A protein surface that mixes exposed hydrophobic side chains with acidic ones poses a chemical problem: a binder has to cover the greasy groups while leaving the carboxylates either in water or with polar partners. The target here, a Sel1 repeat family protein from Clostridia (possibly a single domain of it), offered such a surface to a 116-residue nanobody. All the structures and outcomes described here were predicted by computation, and none was measured in an experiment.

The target sequence: MRKPKKLRALIKRAKTGNLYAMYQLGICYQLGRRLPQDMNEATARIVRSAEGGYAPAIQWMEDYFFDDNADVQSIS

The starting nanobody: QLQLVESGGGLVQAGGSLRLSCTASGSPFIMGWFRQGPGKEREFVAYIFWRTGRTYYADSVKGRFTISRDNAKNTLYLQMNSLKSEDTAVYYCAAVSTPRPGGRVWGKGTRVTVSS

Residues are numbered sequentially along each chain, without an antibody numbering scheme. The site was mostly helical, with the target's V47, M61, Y64, F65 and F66 supplying hydrophobic surface and its E51, E62, D67 and D68 supplying negative charge. In each round, a script made substitutions in the best design so far, called the parent.

Round 1 made A95S and G102S in the binder. A95 had only grazed target F65, and G102 had grazed target A70. With these substitutions, the binder was expected to bind about as tightly, and the parent was kept. S95 still brushed F65, while S102 brushed target D71. The added hydroxyls apparently found little to do.

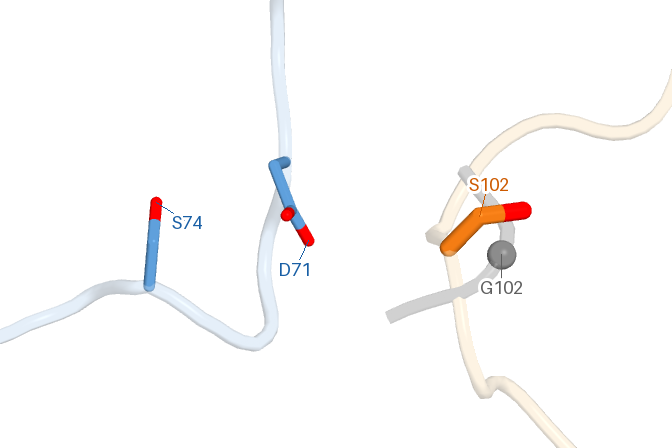
Binder substitution G102S is shown with the old residue in gray, the new one in orange, and target D71 and S74 in blue. Here and below, any dashes link polar atoms that lie close in one sampled model; some don't hold up in repeat predictions, and the text doesn't count them.

Round 2 combined T52Y, R100V and R104N. T52 had rested against target E51, and R100 against target M39. R104 had lain on target F65 and F66, hydrogen-bonded to the backbone from F65 to D67, and formed salt bridges with D68 and D71. Computationally, this binder compared unfavorably with the parent. It could not be placed reliably on the target, so its contacts were unknown. Asparagine may have been too short to replace arginine, but either other substitution could have contributed.

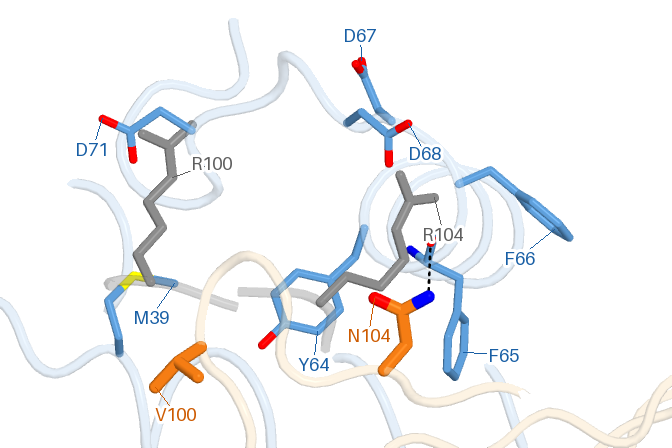
R104N and R100V are shown with target M39, Y64 through D68, and D71.

Round 3 paired F49R with V96K. F49 had covered target V47, A50, E51 and M61, and V96 had sat against target Y64 and F65. The variant's predicted affinity sank below the parent's, and no dependable binding geometry emerged. Although the site was acidic, both charges replaced side chains facing largely nonpolar surface, where shedding their water would probably be costly.

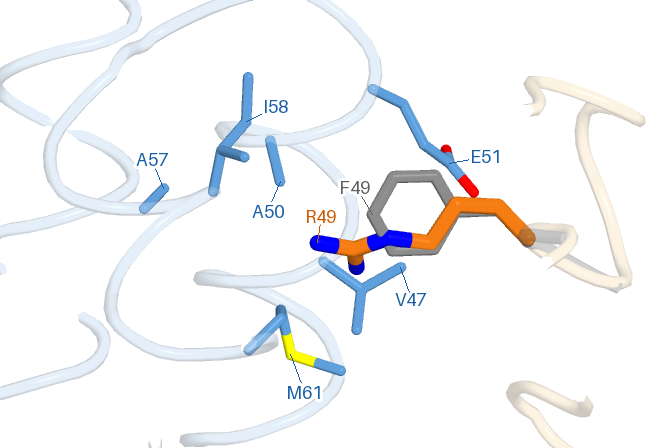
F49R is laid onto the parent's pose beside target V47, A50, E51 and M61.

Round 4 tried R100N and R104K, replacing the arginine on target M39 and the one spanning target F65 and the neighboring acidic loop. Introducing them left modelled binding steady, and the parent stayed. N100 only brushed target Y64, while binder T98 gained contact with target N40. K104 kept the packing and backbone hydrogen bond to F65 but neither salt bridge, suggesting that those ion pairs were dispensable.

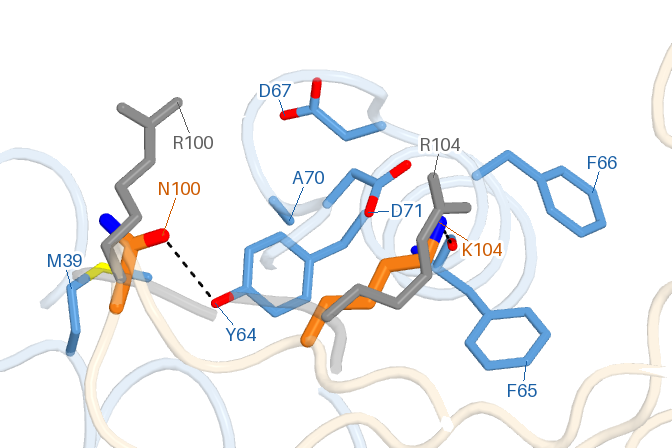
R104K and R100N are shown with target M39, Y64, F65, F66, D67 and D71.

Round 5 made F49K and R54I. F49 had occupied the patch around target V47 and M61, while R54 had leaned on target E51 and hydrogen-bonded to its backbone. The variant was predicted to be a worse binder than the parent, and its placement was uncertain. As in round 3, trading the aromatic ring for a charge was a plausible cause, though neither round isolated it.

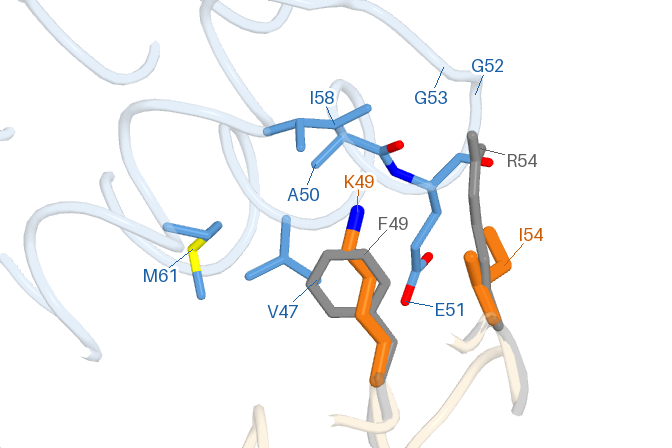
F49K and R54I are laid onto the parent's pose near target V47, A50, E51 and M61.

Round 6 tested V96A alone, at the valine touching target Y64 and F65. With V96A, the binder was expected to bind less tightly. No trustworthy complex was obtained, but this time the loss belonged to a single position. Alanine lacks valine's branches and probably left too little hydrocarbon against the target's aromatic rings.

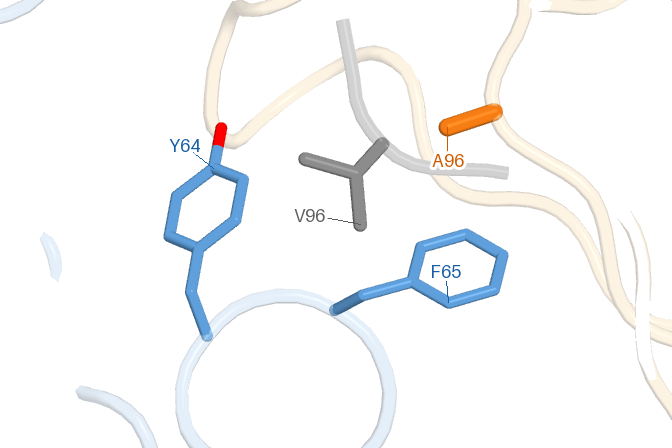
V96A is shown with target Y64 and F65.

Round 7 combined F49G and R104Y. The phenylalanine had touched target V47, A50, E51 and M61, and the arginine had engaged target F65, F66 and the acidic loop. In the computation, this binder bound unfavorably compared with the parent, without settling into a clear orientation. Glycine would leave the hydrophobic patch uncovered, and tyrosine could not reproduce arginine's hydrogen bonding. Either might explain the result.

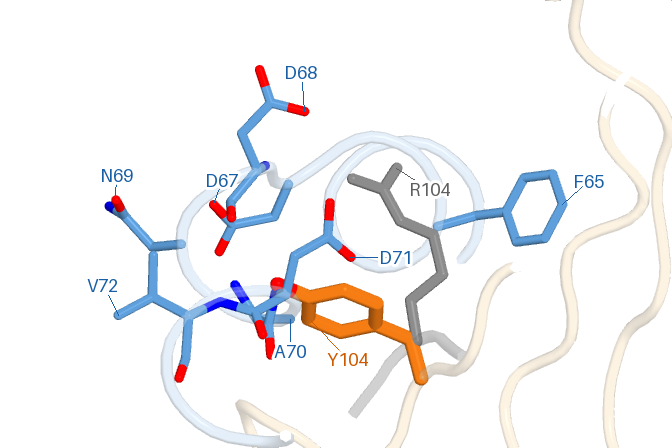
R104Y is laid onto the parent's pose near target F65, D67, D68 and D71.

Round 8 introduced R54S and A94I. R54 had contacted target E51, including its backbone, and A94 had touched target F65. Predicted affinity stayed roughly level, so the starting design remained the parent. S54 had no persistent target contact, while I94 still met F65. The arginine seemed expendable, unless the larger side chain at 94 had offset its loss.

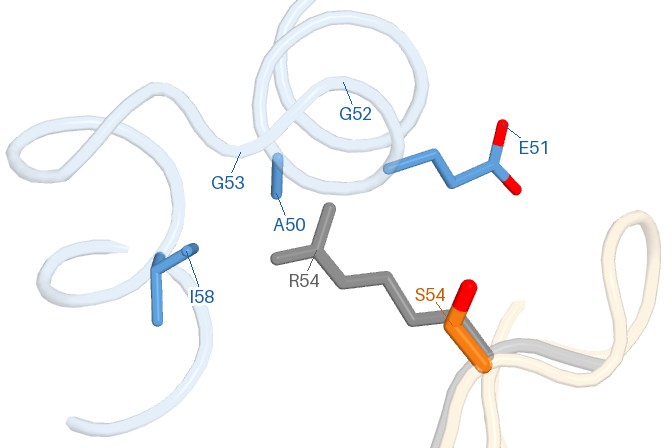
R54S is shown with target A50, E51, G52, G53 and I58.

Round 9 made T52V and G102A. T52 had lain against target E51, and G102 had skimmed target A70. Introducing the pair gave tighter predicted binding, and this design became the parent. V52 and A102 kept those same contacts. Elsewhere, binder R51 gained packing against target E51 and binder R100 against target Y64, while binder I30 lost target M61. The benefit may have come from neighbors settling differently, and it could not be assigned to either substitution.

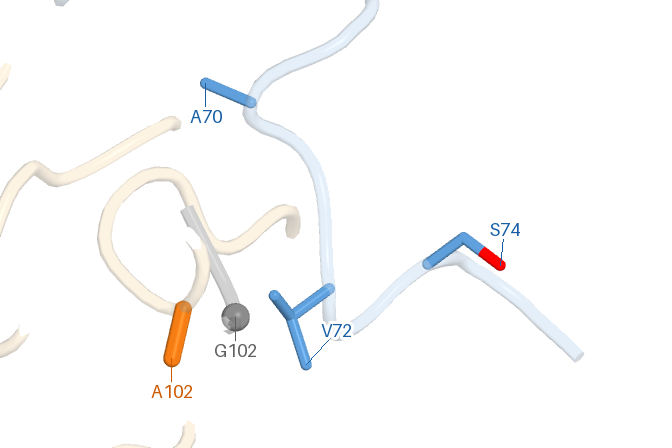
G102A is shown with target A70, V72 and S74.

Round 10 paired I30V with V96I, shortening one side chain and lengthening the other. I30 had touched target F65, and V96 had touched target Y64 and F65. The variant was a better predicted binder than the parent, and both substitutions were carried forward.

The pose shifted, and both new residues reached target M61 while keeping their earlier partners. Binder F29 gained target A44, and binder Y47 gained M61. In exchange, binder R100 lost its packing on Y64, and binder R104 and W106 lost their polar links to target D71. Fuller hydrophobic packing probably outweighed those losses. That reading agreed with V96A, although I30V may have shared the credit.

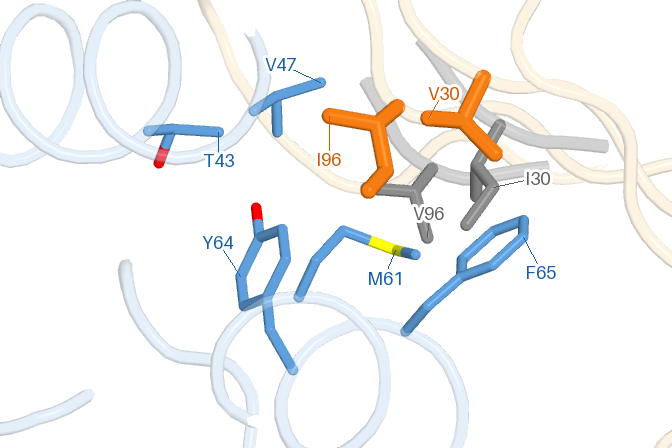
V96I and I30V are shown with target T43, V47, M61, Y64 and F65.

Round 11 tried Y47I and R104G. Y47 had packed against target M61, E62, F65 and F66 and hydrogen-bonded to E62. R104 had rested on F65 and bonded to the target backbone at F65 and D67. With these substitutions, the binder was expected to bind far less tightly, and it had no reliable docked arrangement. Removing packing and hydrogen bonds at both positions probably cost too much, but their separate shares were unknown.

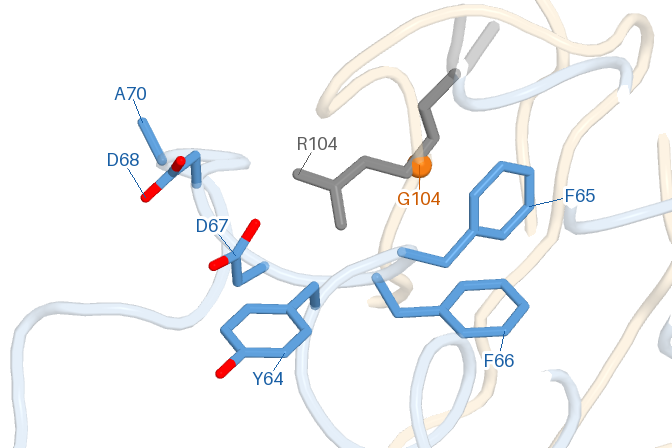
R104G is shown with target Y64 through D68 and A70.

Round 12 made G103H, at a glycine in light contact with target Y64. Computationally, the binder carrying it bound comparably to the parent, which was retained. H103 hydrogen-bonded to Y64 through its own backbone. The position could evidently accommodate a side chain, though the imidazole brought no apparent advantage.

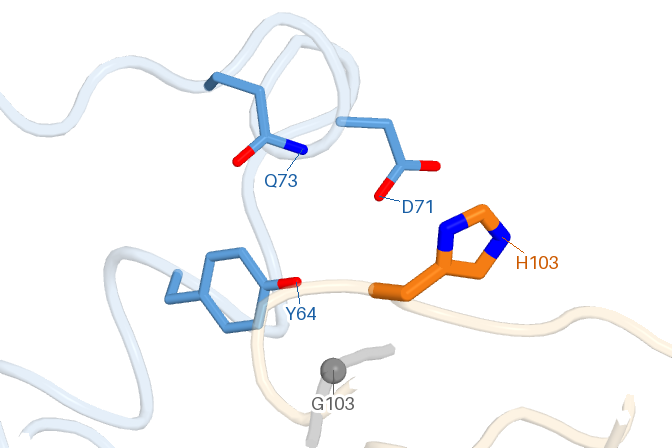
G103H is shown with target Y64, D71 and Q73.

Round 13 tested F29Y, adding a hydroxyl to a ring that had lain on target A44 and V47. Predicted affinity rose above the parent's, and the variant took its place. Y29 kept both contacts and also reached target T43. No new hydrogen bond was seen, so broader coverage of this helix was the likelier explanation.

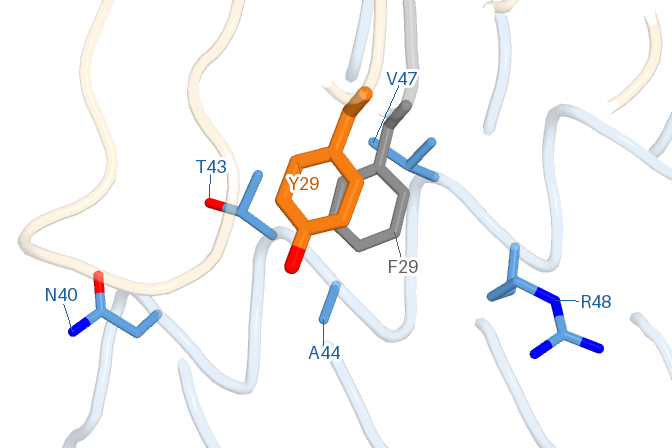
F29Y is shown with target N40, T43, A44, V47 and R48.

Round 14 introduced G103S, where the glycine still only grazed target Y64. What followed was much looser modelled binding, and the parent stayed. S103 lightly touched target Y64 and D71. These contacts did not explain so large a loss, particularly as histidine had been tolerated in the previous parent.

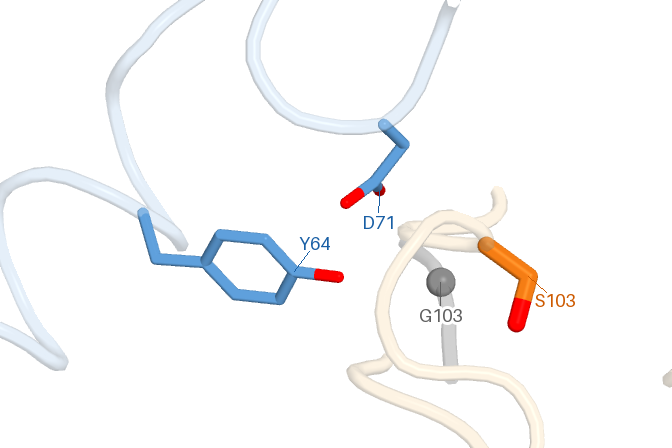
G103S is shown with target Y64 and D71.

Round 15 combined V52H and G103F. V52 had sat against target E51, and G103 had brushed target Y64. The variant was predicted to be a far worse binder than the parent, with no convincing position on the target. Crowding near E51 or a changed binder loop around 103 could have been responsible, but the pairing left the cause unresolved.

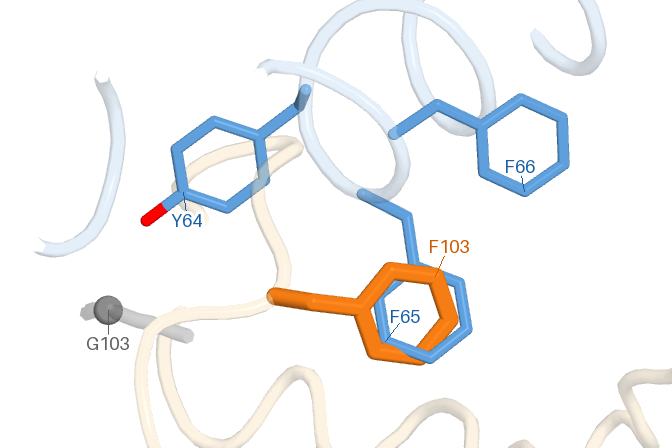
G103F is laid onto the parent's pose beside target Y64, F65 and F66.

Round 16 made P99S, R100S and G103S, all in the binder's third antigen-binding loop. P99 had packed against target N40, R100 had grazed it, and G103 had grazed target Y64. Introducing them together produced tighter predicted binding, and the variant became the parent.

S99 made no lasting target contact, S100 brushed N40, and the backbone of S103 hydrogen-bonded to Y64. Binder Y29 exchanged target T43 for R48, and binder R51 lost its packing on R48. Binder I96 took over target V47 from F49, while binder R54 gained a hydrogen bond to the backbone of target A50. G103S alone had been strongly unfavorable in the same parent, so its effect depended on its neighbors. Removing the rigid proline may have let the loop adopt a shape that suited serine.

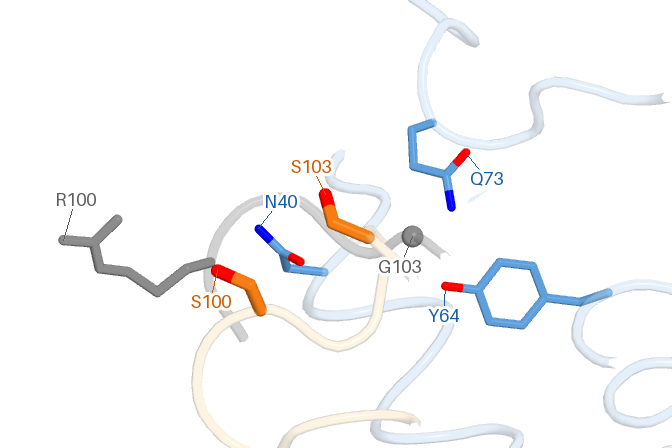
R100S and G103S are shown with target N40, Y64 and Q73.

Round 17 tested F49Y, at the ring touching target A50, E51 and M61. With F49Y, the binder was expected to bind less tightly, so phenylalanine was retained. Y49 kept the same partners, but binder Y47 lost target M61, and binder I96 lost target V47 and M61. Making room for the hydroxyl probably disturbed the surrounding packing, even though the same chemical change had helped at position 29.

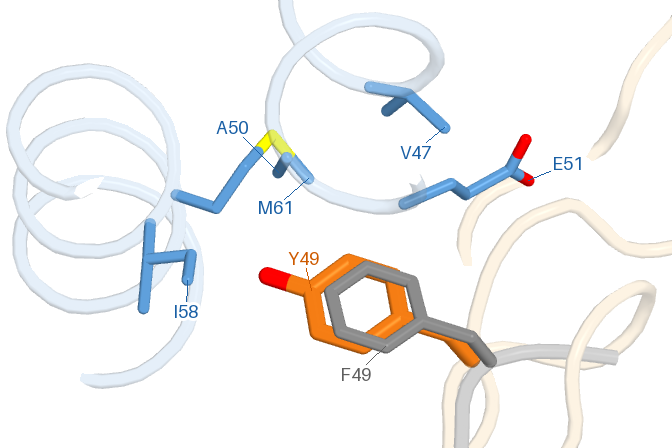
F49Y is shown with target V47, A50, E51, I58 and M61.

The best design overall came from round 16 and was predicted to bind far better than the starting nanobody. It carried F29Y, I30V, T52V, V96I, P99S, R100S, G102A and G103S.

Its sequence: QLQLVESGGGLVQAGGSLRLSCTASGSPYVMGWFRQGPGKEREFVAYIFWRVGRTYYADSVKGRFTISRDNAKNTLYLQMNSLKSEDTAVYYCAAISTSSPASRVWGKGTRVTVSS

Its interface was modelled with confidence. Binder P101 lay against target N40, T43 and A44, and binder A102 against target M39 and N40, while the backbone of binder residues 101 to 104 hydrogen-bonded to target Y64. Possible repulsions remained between binder E41 and target D68, and between binder R51 and target R48, although R51 also formed a salt bridge with target E51.

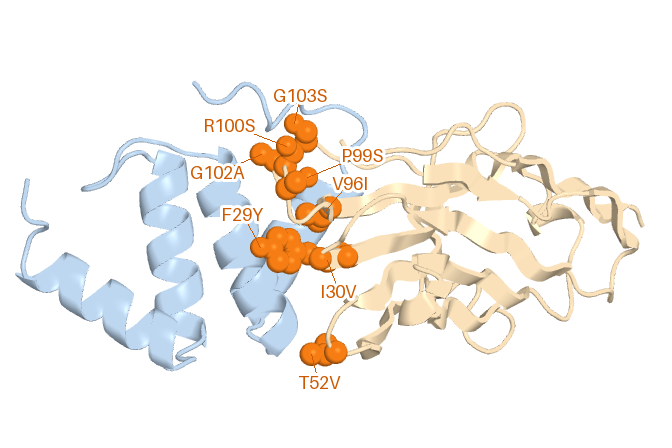
The whole final complex is shown with the target in pale blue, the binder in pale orange, and side chains that differ from the start as orange spheres.

For this target, the predictions favored close hydrophobic coverage of V47, M61, Y64, F65 and F66. On the binder, that meant tyrosine at 29, phenylalanine at 49, and a branched hydrophobic residue at 96, best as isoleucine alongside valine at 30. Binder F34 and F44, never varied, covered the F65 and F66 patch, while Y47 combined packing with a hydrogen bond to target E62. At binder position 104, a long hydrogen-bond donor such as arginine or lysine appeared suitable, and reaching the target backbone seemed to matter more than forming salt bridges. Valine at 52 and alanine at 102 were favored as a pair, and the serines at 99, 100 and 103 as a set.

The predictions argued against shrinking binder residue 96, adding a hydroxyl at 49, or placing serine at 103 on its own. On the weaker evidence of combined substitutions, they also disfavored positive charge at 49 or 96, removal of the ring at 47 or 49, and asparagine, tyrosine or glycine at 104.